Scientist: Which surface does this 75-residue minibinder cover on its target, a maleylpyruvate isomerase family mycothiol-dependent enzyme from Acidimicrobiales? These are the two starting chains.

Target: MATWELAGRARYDFCDMIDTLTPEQLEQQSLCAQWTAHGVTAHLAGFVETGAFSFFGGLLKTGFNFDKASVAMVNSRIDRPTADLCASLRANATKSAPMPMFPEAMTVSDVAIHTQDVRRPLGAAGSLDDEVLNTALEFVTTHKLGTTLVDRRPIEGIKLVATDRDWTFGEGAEITGTGEALLMGLANRPVLDDLSGEGLSGWS

Starting binder: SKFEAFKKAMIPLVRKVLKSIPKNADPDIDPRRLYVLTNLVIAFVGGIAAYFAKKYLGLSDDELDDVLDAVMALR

A model of the two together, with the target as the first chain:
């Protein structure tokens, strides 16, 4: 079984950020409406702890209500200390998905976006690893699963230009910003104040 | 072939899942969120199917990718 080193790095980096937060910060709202910083941690821990068949059973019980199944997964973990959830994430950092069509880049993107879902509203220090960020940008813009599984803003007729790295995507009206701001904008997060360009009218 | 038979068998199962998703969703759910959740469910179901097809039918990664494409196209 291939070891997912980049996903492992992303999971460690997430936990390193979480380790800097106070109990009060852990209970603050993330950019995910459903979850506090602690809740995001429980969500990511759930994905490494829950087997695919166990989660499928949860989907069946809810009549394929993904939100209810995900909420159940998080709720079963929400009373654990954040340090315990991060210990589990670190212990399973390089764990790959058992499903053959789910690539490492999908996990890397999910973890990267959720890391920033916590970091941004709390003003936590640090930034995404460059390889993690570049992988997430490519996944969300180019991979068939990234274009359908992420709540993604439209990119037809839009050119994305990073200001802090050698990365561009697409053709058309330009949107410019840091790679991280472009990623979070693509992920339909409220970061448009960090972006510039005539293409922003398509994202508003 | 094993691949074509498997793909053909998956279509009615996926259609059944597609009918269940809106029936069991929060009636006030935002349509954009329902769309994303539908995609997630169908991809997960397709991934489970791909796991079994690889393990028990010996389908190639290219064949499994085609199954995933066919499953996602039904939505």
């Amino acid at each position: 079984m291939a070891t997912w080193e980049l996903a492992g790095r992303a999971r460690y980096d997430f936990c390193d950020m979480i380790d800097t937060l106070t109990p009060e910060q852990l209970e603050q709202q993330s950019l995910c409406a459903q979850w506090t910083a602690h809740g995001v941690t429980a969500h990511l821990a759930g994905f490494v702890e829950t087997g695919a068949f166990s989660f499928f059973g949860g989907l069946l019980k809810t009549g394929f209500n993904f939100d209810k199944a995900s909420v159940a997964m998080v709720n079963s973990r929400i009373d654990r200390p954040t340090a315990d959830l991060c210990a589990s994430l670190r212990a399973n950092a390089t764990k790959s998905a058992p499903m053959p069509m789910f690539p490492e880049a999908m996990t890397v993107s999910d973890v990267a976006i959720h890391t920033q879902d916590v970091r941004r509203p709390l003003g936590a220090a640090g930034s995404l690893d460059d390889e993690v960020l570049n992988t997430a940008l490519e996944f969300v813009t180019t991979h068939k699963l990234g274009t359908t599984l992420v709540d993604r803003r439209p990119i037809e007729g839009i050119k994305l230009v990073a200001t802090d790295r050698d990365w561009t995507f697409g053709e058309g009206a330009e949107i410019t910003g840091t790679g991280e701001a472009l990623l979070m904008g693509l992920a339909n997060r409220p970061v448009l104040d960090d972006l510039s360009g005539e293409g922003l009218s398509g994202w508003s | 072939s094993k691949f074509e038979a498997f793909k053909k068998a998956m279509i009615p199962l996926v259609r059944k899942v597609l009918k269940s998703i809106p029936k069991n969703a929060d009636p006030d759910i935002d349509p954009r969120r329902l769309y994303v959740l539908t995609n997630l469910v169908i991809a997960f179901v397709g991934g489970i199917a791909a796991y079994f097809a690889k393990k028990y039918l010996g389908l190639s990664d290219d064949e499994l990718d085609d199954v995933l494409d066919a499953v996602m196209a039904l939505r």

Colleague: It covers a greasy patch rimmed by charge. The target's Phe55, Phe56, Leu59, Phe66, Met99 and Phe102 form the oily center. Asp67, Asp151 and Lys144 supply charge around it, and the loop residues Gly63, Asn65 and Thr148 offer hydrogen bonds. The binder's long second helix does most of the covering, helped by Val17 and Asn24 on helix 1 and by Leu64, Asp65, Leu68 and Asp69 on helix 3. Everything here, poses and rankings alike, comes from a structure prediction model's judgment of the interface, and no experiment has confirmed any of it.

Scientist: The first trial is V41D + D65W, one replacement on helix 2 and one on helix 3. How does it fare?

Colleague: It ranks far worse, and the model can't settle on a way to dock it. In the parent, Val41 sits against the target's Phe64 and Phe66, while Asp65 touches Met101 and forms a salt bridge with Lys144. A likely reason is charge: Asp41 would put a negative group among aromatic rings, and Trp65 can't pair with the lysine. The parent stays as it was.

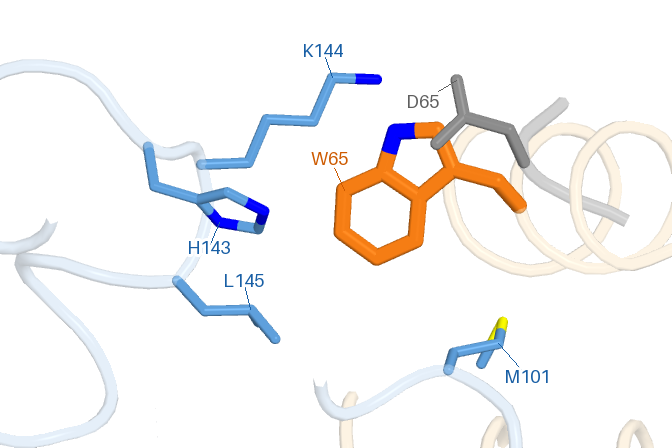
Close-up of D65W, with the old side chain in gray, the new one in orange and the target's Met101, His143, Lys144 and Leu145 in blue. These views use one predicted model apiece and draw its polar contacts as dashes; some don't hold up in repeat predictions, and the text doesn't count them.

Scientist: Next is N39S + F44S, both on helix 2. Does the binder tolerate two small serines?

Colleague: Not in the prediction, where it falls far behind with no dependable pose. Phe44 fills the middle of the interface, against the target's Ala52, Phe55, Phe56, Leu59 and Met99. Asn39 rests on Thr148 and its side chain hydrogen-bonds to that residue's backbone. Serine is probably too small and polar to replace Phe44, though the trial can't divide the blame. The parent is unchanged.

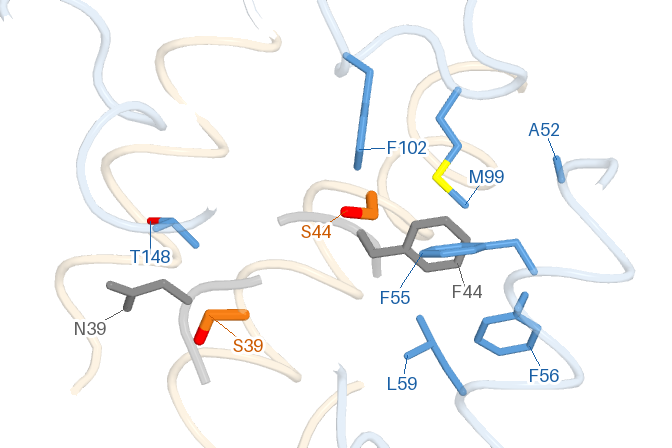
Close-up of F44S and N39S beside the target's Phe55, Phe56, Leu59, Met99 and Thr148.

Scientist: What about D26E + Y51K, in a loop and on helix 2?

Colleague: Predicted affinity is far lower, and the modelled complex loses its definition. Asp26 only grazes the target's Asn65, and glutamate keeps its charge, so little there hints at trouble. Tyr51 lies against the target's Phe53. Lysine has no aromatic ring to offer that phenylalanine, which may be the larger loss. The parent carries on.

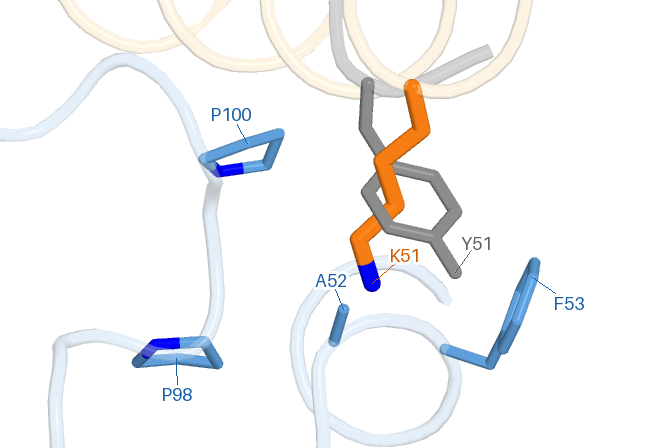
Close-up of Y51K near the target's Ala52, Phe53, Pro98 and Pro100.

Scientist: Then N39W + R75N, on helix 2 and at the binder's C-terminal end?

Colleague: This comes out far behind, again without a trustworthy placement. Asn39 contributes its contact and hydrogen bond at the target's Thr148, which Arg75 touches only lightly. Tryptophan is much bulkier than asparagine and may not fit there, but the separate effects remain unknown. The parent holds.

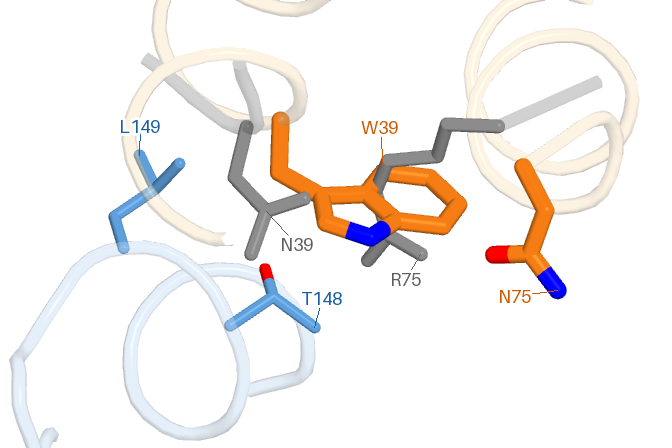
Close-up of N39W and R75N, laid onto the earlier design's pose, near the target's Thr148 and Leu149.

Scientist: Does I21W + R33I do any better, with one replacement on helix 1 and one on helix 2?

Colleague: No, it ranks far worse and yields no convincing complex. Ile21 has only light contact with the target's Gly63 and Phe64. Arg33 does more, forming a salt bridge with the target's Asp67. Isoleucine has no charge and can't make that pairing, a plausible cause of at least part of the drop. Neither replacement is kept.

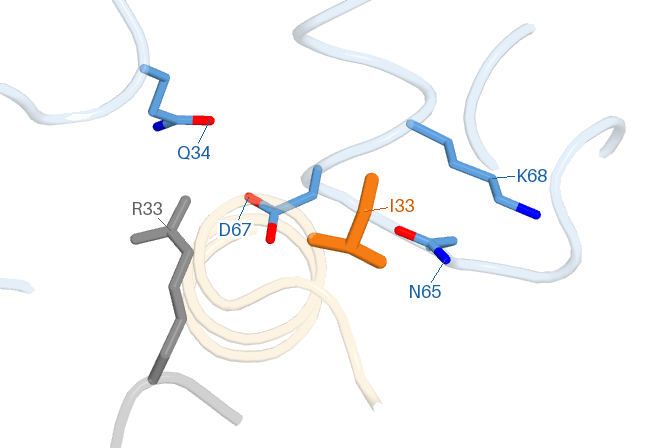
Close-up of R33I, laid onto the earlier design's pose, near the target's Gln34, Asn65, Asp67 and Lys68.

Scientist: Now L40F + D69M, on helices 2 and 3. Could a larger greasy residue help at 40?

Colleague: The prediction says otherwise: predicted affinity is far lower, and the docking is unresolved. Leu40 sits against the target's Phe66 and Leu149, and Asp69 forms a salt bridge with Lys144. Methionine can't keep that charge pairing, and phenylalanine may be too big for its spot. Which matters more can't be told. The parent remains.

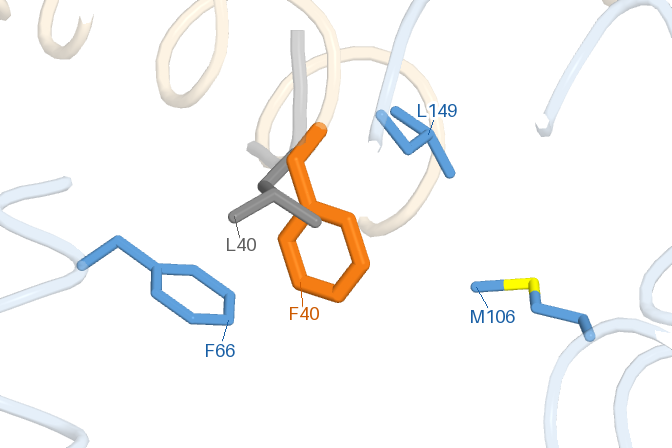
Close-up of L40F, laid onto the earlier design's pose, beside the target's Phe66, Met106 and Leu149.

Scientist: R32K + V41Y keeps the positive charge at 32 and puts an aromatic at 41. Where does it land?

Colleague: Far behind the parent, with no reliable pose. Arg32 forms a salt bridge with the target's Asp151, and its side chain also hydrogen-bonds to the backbone of Arg152. Lysine keeps the charge but has fewer groups for hydrogen bonding. At 41, tyrosine is bulkier and more polar than the valine that meets Phe64 and Phe66. Either change could be responsible, and the parent stands.

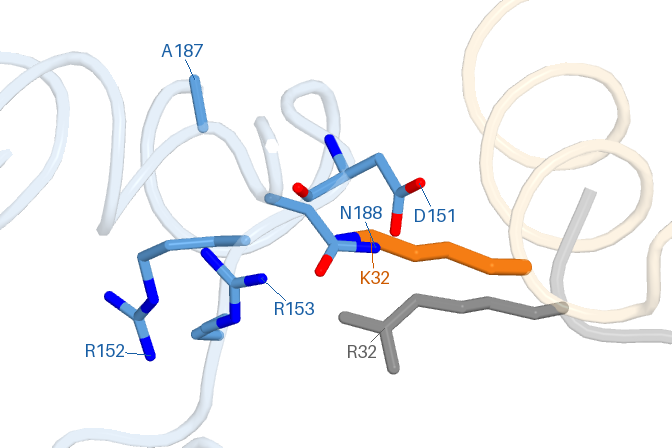
Close-up of R32K, laid onto the earlier design's pose, near the target's Asp151, Arg152 and Arg153.

Scientist: How about L37I + N39L, two positions close together on helix 2?

Colleague: It ranks far worse, and the model again fails to place the binder firmly. Leu37 contacts the target's Phe66 and Asp67, and isoleucine is similar in size and greasiness. The clearer change is at 39, where leucine can't make asparagine's side-chain hydrogen bond to the Thr148 backbone. That is an inference, since the two were never separated. The parent is retained.

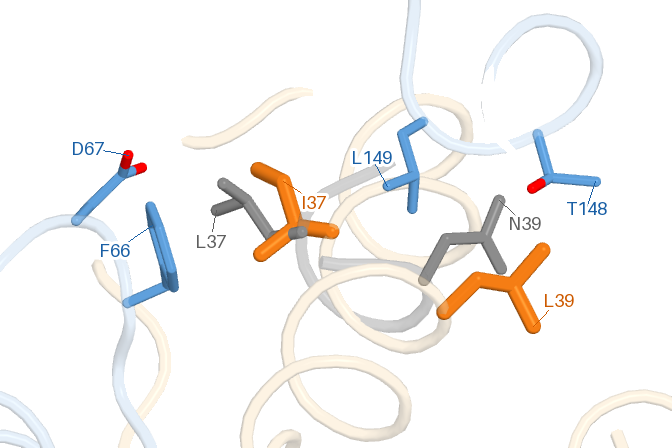
Close-up of L37I and N39L, laid onto the earlier design's pose, near the target's Phe66, Asp67, Thr148 and Leu149.

Scientist: E4K + V45I looks gentler, one on helix 1 and one on helix 2. Is it?

Colleague: Apparently not: it comes out far behind, without a credible complex. Glu4 has no steady contact with the target, and Val45 only brushes Phe56 and Phe64. Isoleucine is just slightly larger than valine. These contacts don't explain so large a drop, and the parent is kept.

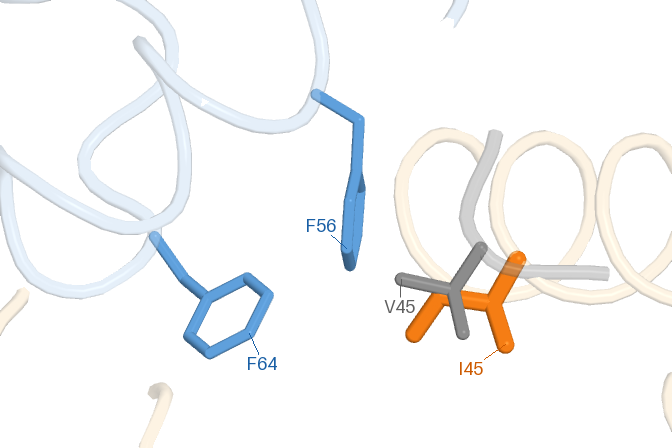
Close-up of V45I next to the target's Phe56 and Phe64.

Scientist: L37R + F44H brings a charge and a more polar ring into helix 2. What happens?

Colleague: It ranks better, so both replacements carry forward into a new parent. Arg37 keeps the contact with the target's Phe66 and Asp67 and adds a salt bridge to Asp67. His44 still meets Phe55 and Met99, gives up Ala52, Phe56 and Leu59, and gains Phe66 and Phe102. The new opposite-charge pairing likely helps, but the gain belongs to the pair.

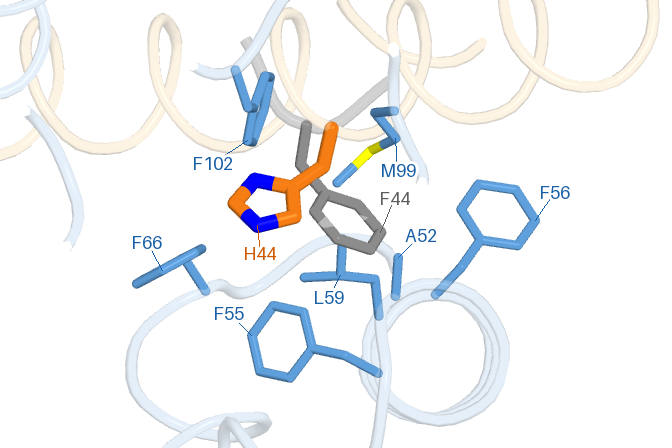
Close-up of F44H among the target's Ala52, Phe55, Phe56, Leu59, Phe66, Met99 and Phe102.

Scientist: From that parent, L40A + H44Q trims one side chain and removes a ring. Is there any shift?

Colleague: Hardly any; it ranks about level and isn't adopted. Ala40 keeps Phe66 and trades Leu149 for Thr148. Gln44 keeps Phe55 and Phe102, loses Phe66 and Met99, and picks up Leu59. Nearby, Asn39 swaps its hydrogen bond to the Thr148 backbone for one to Thr147. Contacts lost and gained may roughly cancel.

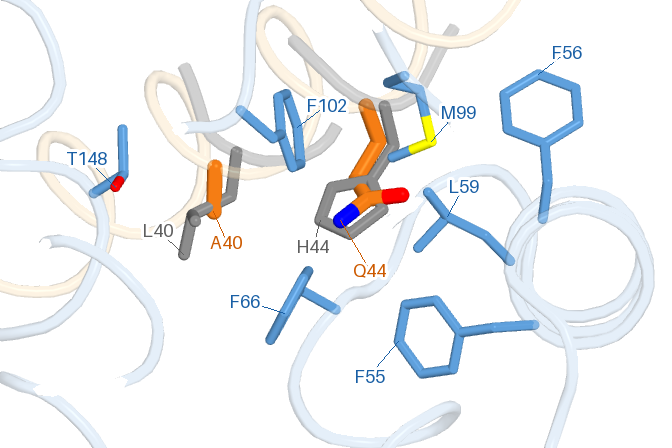
Close-up of H44Q and L40A near the target's Phe55, Leu59, Phe66, Met99, Phe102 and Thr148.

Scientist: K54M + L68M puts methionine at the end of helix 2 and on helix 3. Better or worse?

Colleague: Worse. Lys54 rests on the target's Pro100, whereas Met54 finds no lasting contact. Met68 keeps only a faint touch on Met101, where Leu68 sits snugly. The unchanged Asp65 also loses its salt bridge with Lys144, while Val36 gains contact with Val150. The weaker hold on this edge probably explains the lower rank, and the parent stays.

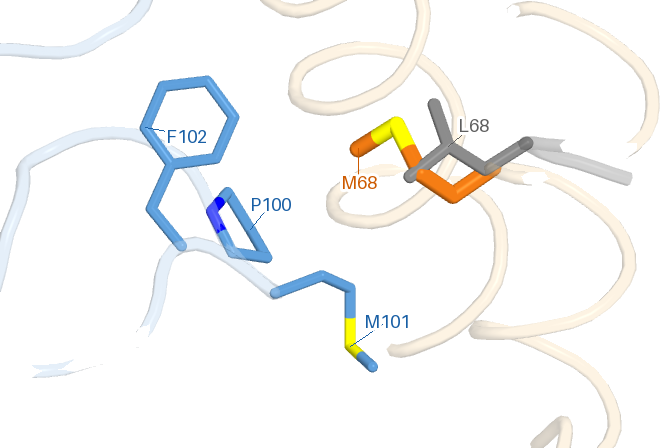
Close-up of L68M near the target's Pro100, Met101 and Phe102.

Scientist: And V45A + D61A, two cuts down to alanine on helices 2 and 3?

Colleague: Predicted affinity is lower, so neither is kept. Val45 brushes both Phe56 and Phe64 on the target, and the smaller Ala45 reaches only Phe56. Asp61 has a light contact with Pro100 that Ala61 lacks. Losing side-chain bulk at the surface fits the result, though each loss looks minor.

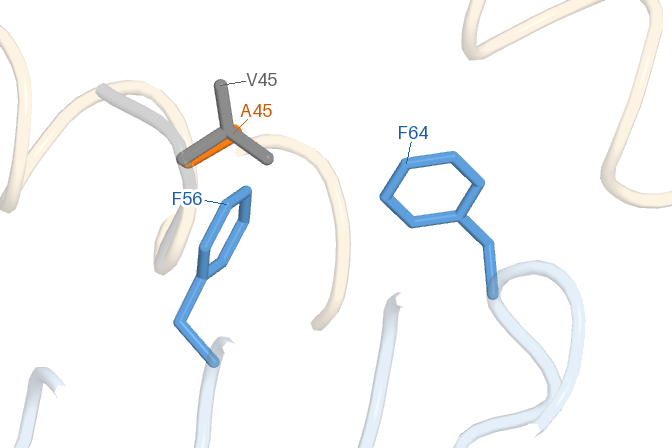
Close-up of V45A next to the target's Phe56 and Phe64.

Scientist: L40A returns, now as L40A + G46H, both on helix 2. Does the new partner matter?

Colleague: This pair comes out ahead in the prediction, and both replacements join the parent alongside Arg37 and His44. Ala40 keeps Phe66 but gives up Leu149. His46 now rests on the target's Met101, where Gly46 had no steady contact. The side chain of Ser20 also gains a hydrogen bond to the Gly63 backbone. Less welcome, Asp30 comes near the like-charged Asp151. The added contact from His46 may help, but no trial tests it alone.

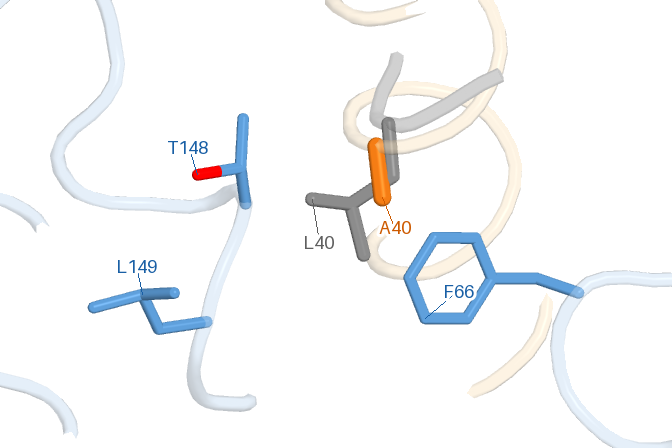
Close-up of L40A near the target's Phe66, Thr148 and Leu149.

Scientist: On this newer parent, what does L34H + Y51E do on helix 2?

Colleague: It ranks far worse. Tyr51 lies on the target's Phe53 and Pro98, while Glu51 only skims Pro98 and Pro100. A charged, ring-free side chain suits that greasy spot poorly, a reasonable inference. Residue 34 has no steady target contact before or after, so its share is unexplained. Hydrogen bonds from Ser20 and Asn39 disappear too. The parent is unchanged.

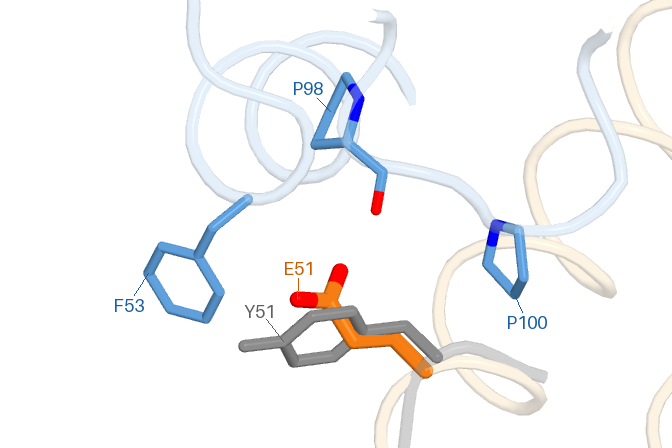
Close-up of Y51E near the target's Phe53, Pro98 and Pro100.

Scientist: D65T + L68P changes two contact residues on helix 3. Can it hold?

Colleague: It falls far behind, with the predicted docking lost. Asp65 touches Met101 and pairs with Lys144, and Leu68 leans on Met101, Lys144 and Leu145. Threonine has no charge for the lysine, and proline is known to disrupt helices. Either could do the damage, so the parent continues.

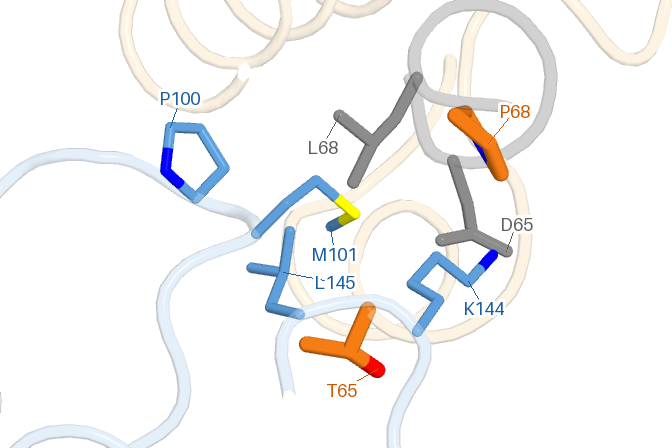
Close-up of L68P and D65T, laid onto the earlier design's pose, near the target's Pro100, Met101, Lys144 and Leu145.

Scientist: R32L + R37M strips two positive charges from helix 2. What does the prediction say?

Colleague: Far lower predicted affinity. Arg32 packs against the target's Asp151 and forms a salt bridge with it, and Leu32 has no steady contact at all. Met37 still touches Phe66 and Asp67 but can't form Arg37's salt bridge. The loss of two charge pairings is the likeliest reason. The parent survives intact.

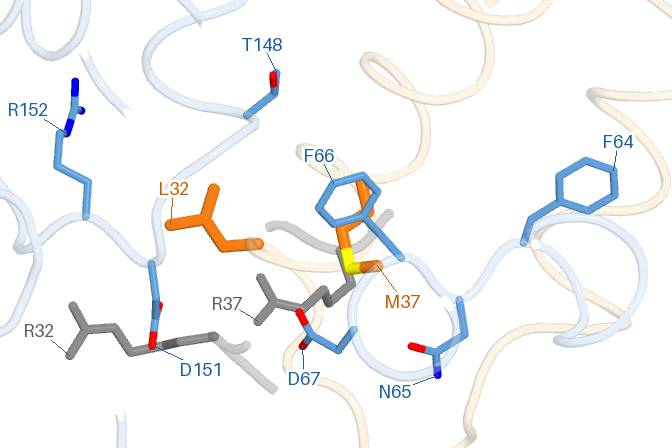
Close-up of R37M and R32L near the target's Phe66, Asp67, Asp151 and Arg152.

Scientist: So which design stands at the end?

Colleague: The one carrying L37R + F44H + L40A + G46H, which ranks far better than the start and has a confidently predicted interface.

Final binder: SKFEAFKKAMIPLVRKVLKSIPKNADPDIDPRRLYVRTNAVIAHVHGIAAYFAKKYLGLSDDELDDVLDAVMALR

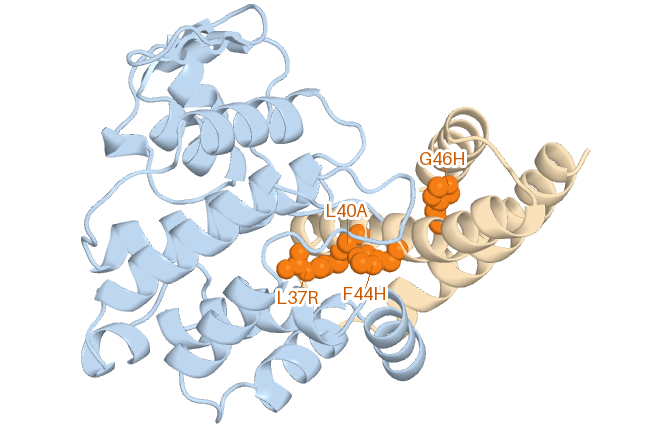
The whole final complex, with the target in pale blue, the binder in pale orange and the side chains that differ from the start as orange spheres.

Scientist: What does this target want from a binder?

Colleague: The predictions favor positive charge facing its acidic residues: arginine at 32 for Asp151, and at 33 and 37 for Asp67. On helix 3, they favor acids at 65 and 69 for Lys144, with leucine at 68 against Met101. Asparagine at 39 looks worth keeping, since every trial that replaces it fails, though always with a partner.

The greasy center is selective. Position 41 favors compact valine over aspartate or tyrosine, and 51 favors tyrosine's ring over lysine or glutamate. Position 44 accepts histidine, and perhaps glutamine, while serine appears in a failed pair. Alanine at 40 works beside His46, whereas phenylalanine there comes with a collapse. Valine at 45 seems best left alone.

What to avoid, then, is charge against the aromatic patch, lost partners for Asp67, Asp151 and Lys144, and proline within helix 3. Because every trial changes two residues at once, each of these single-position lessons remains provisional.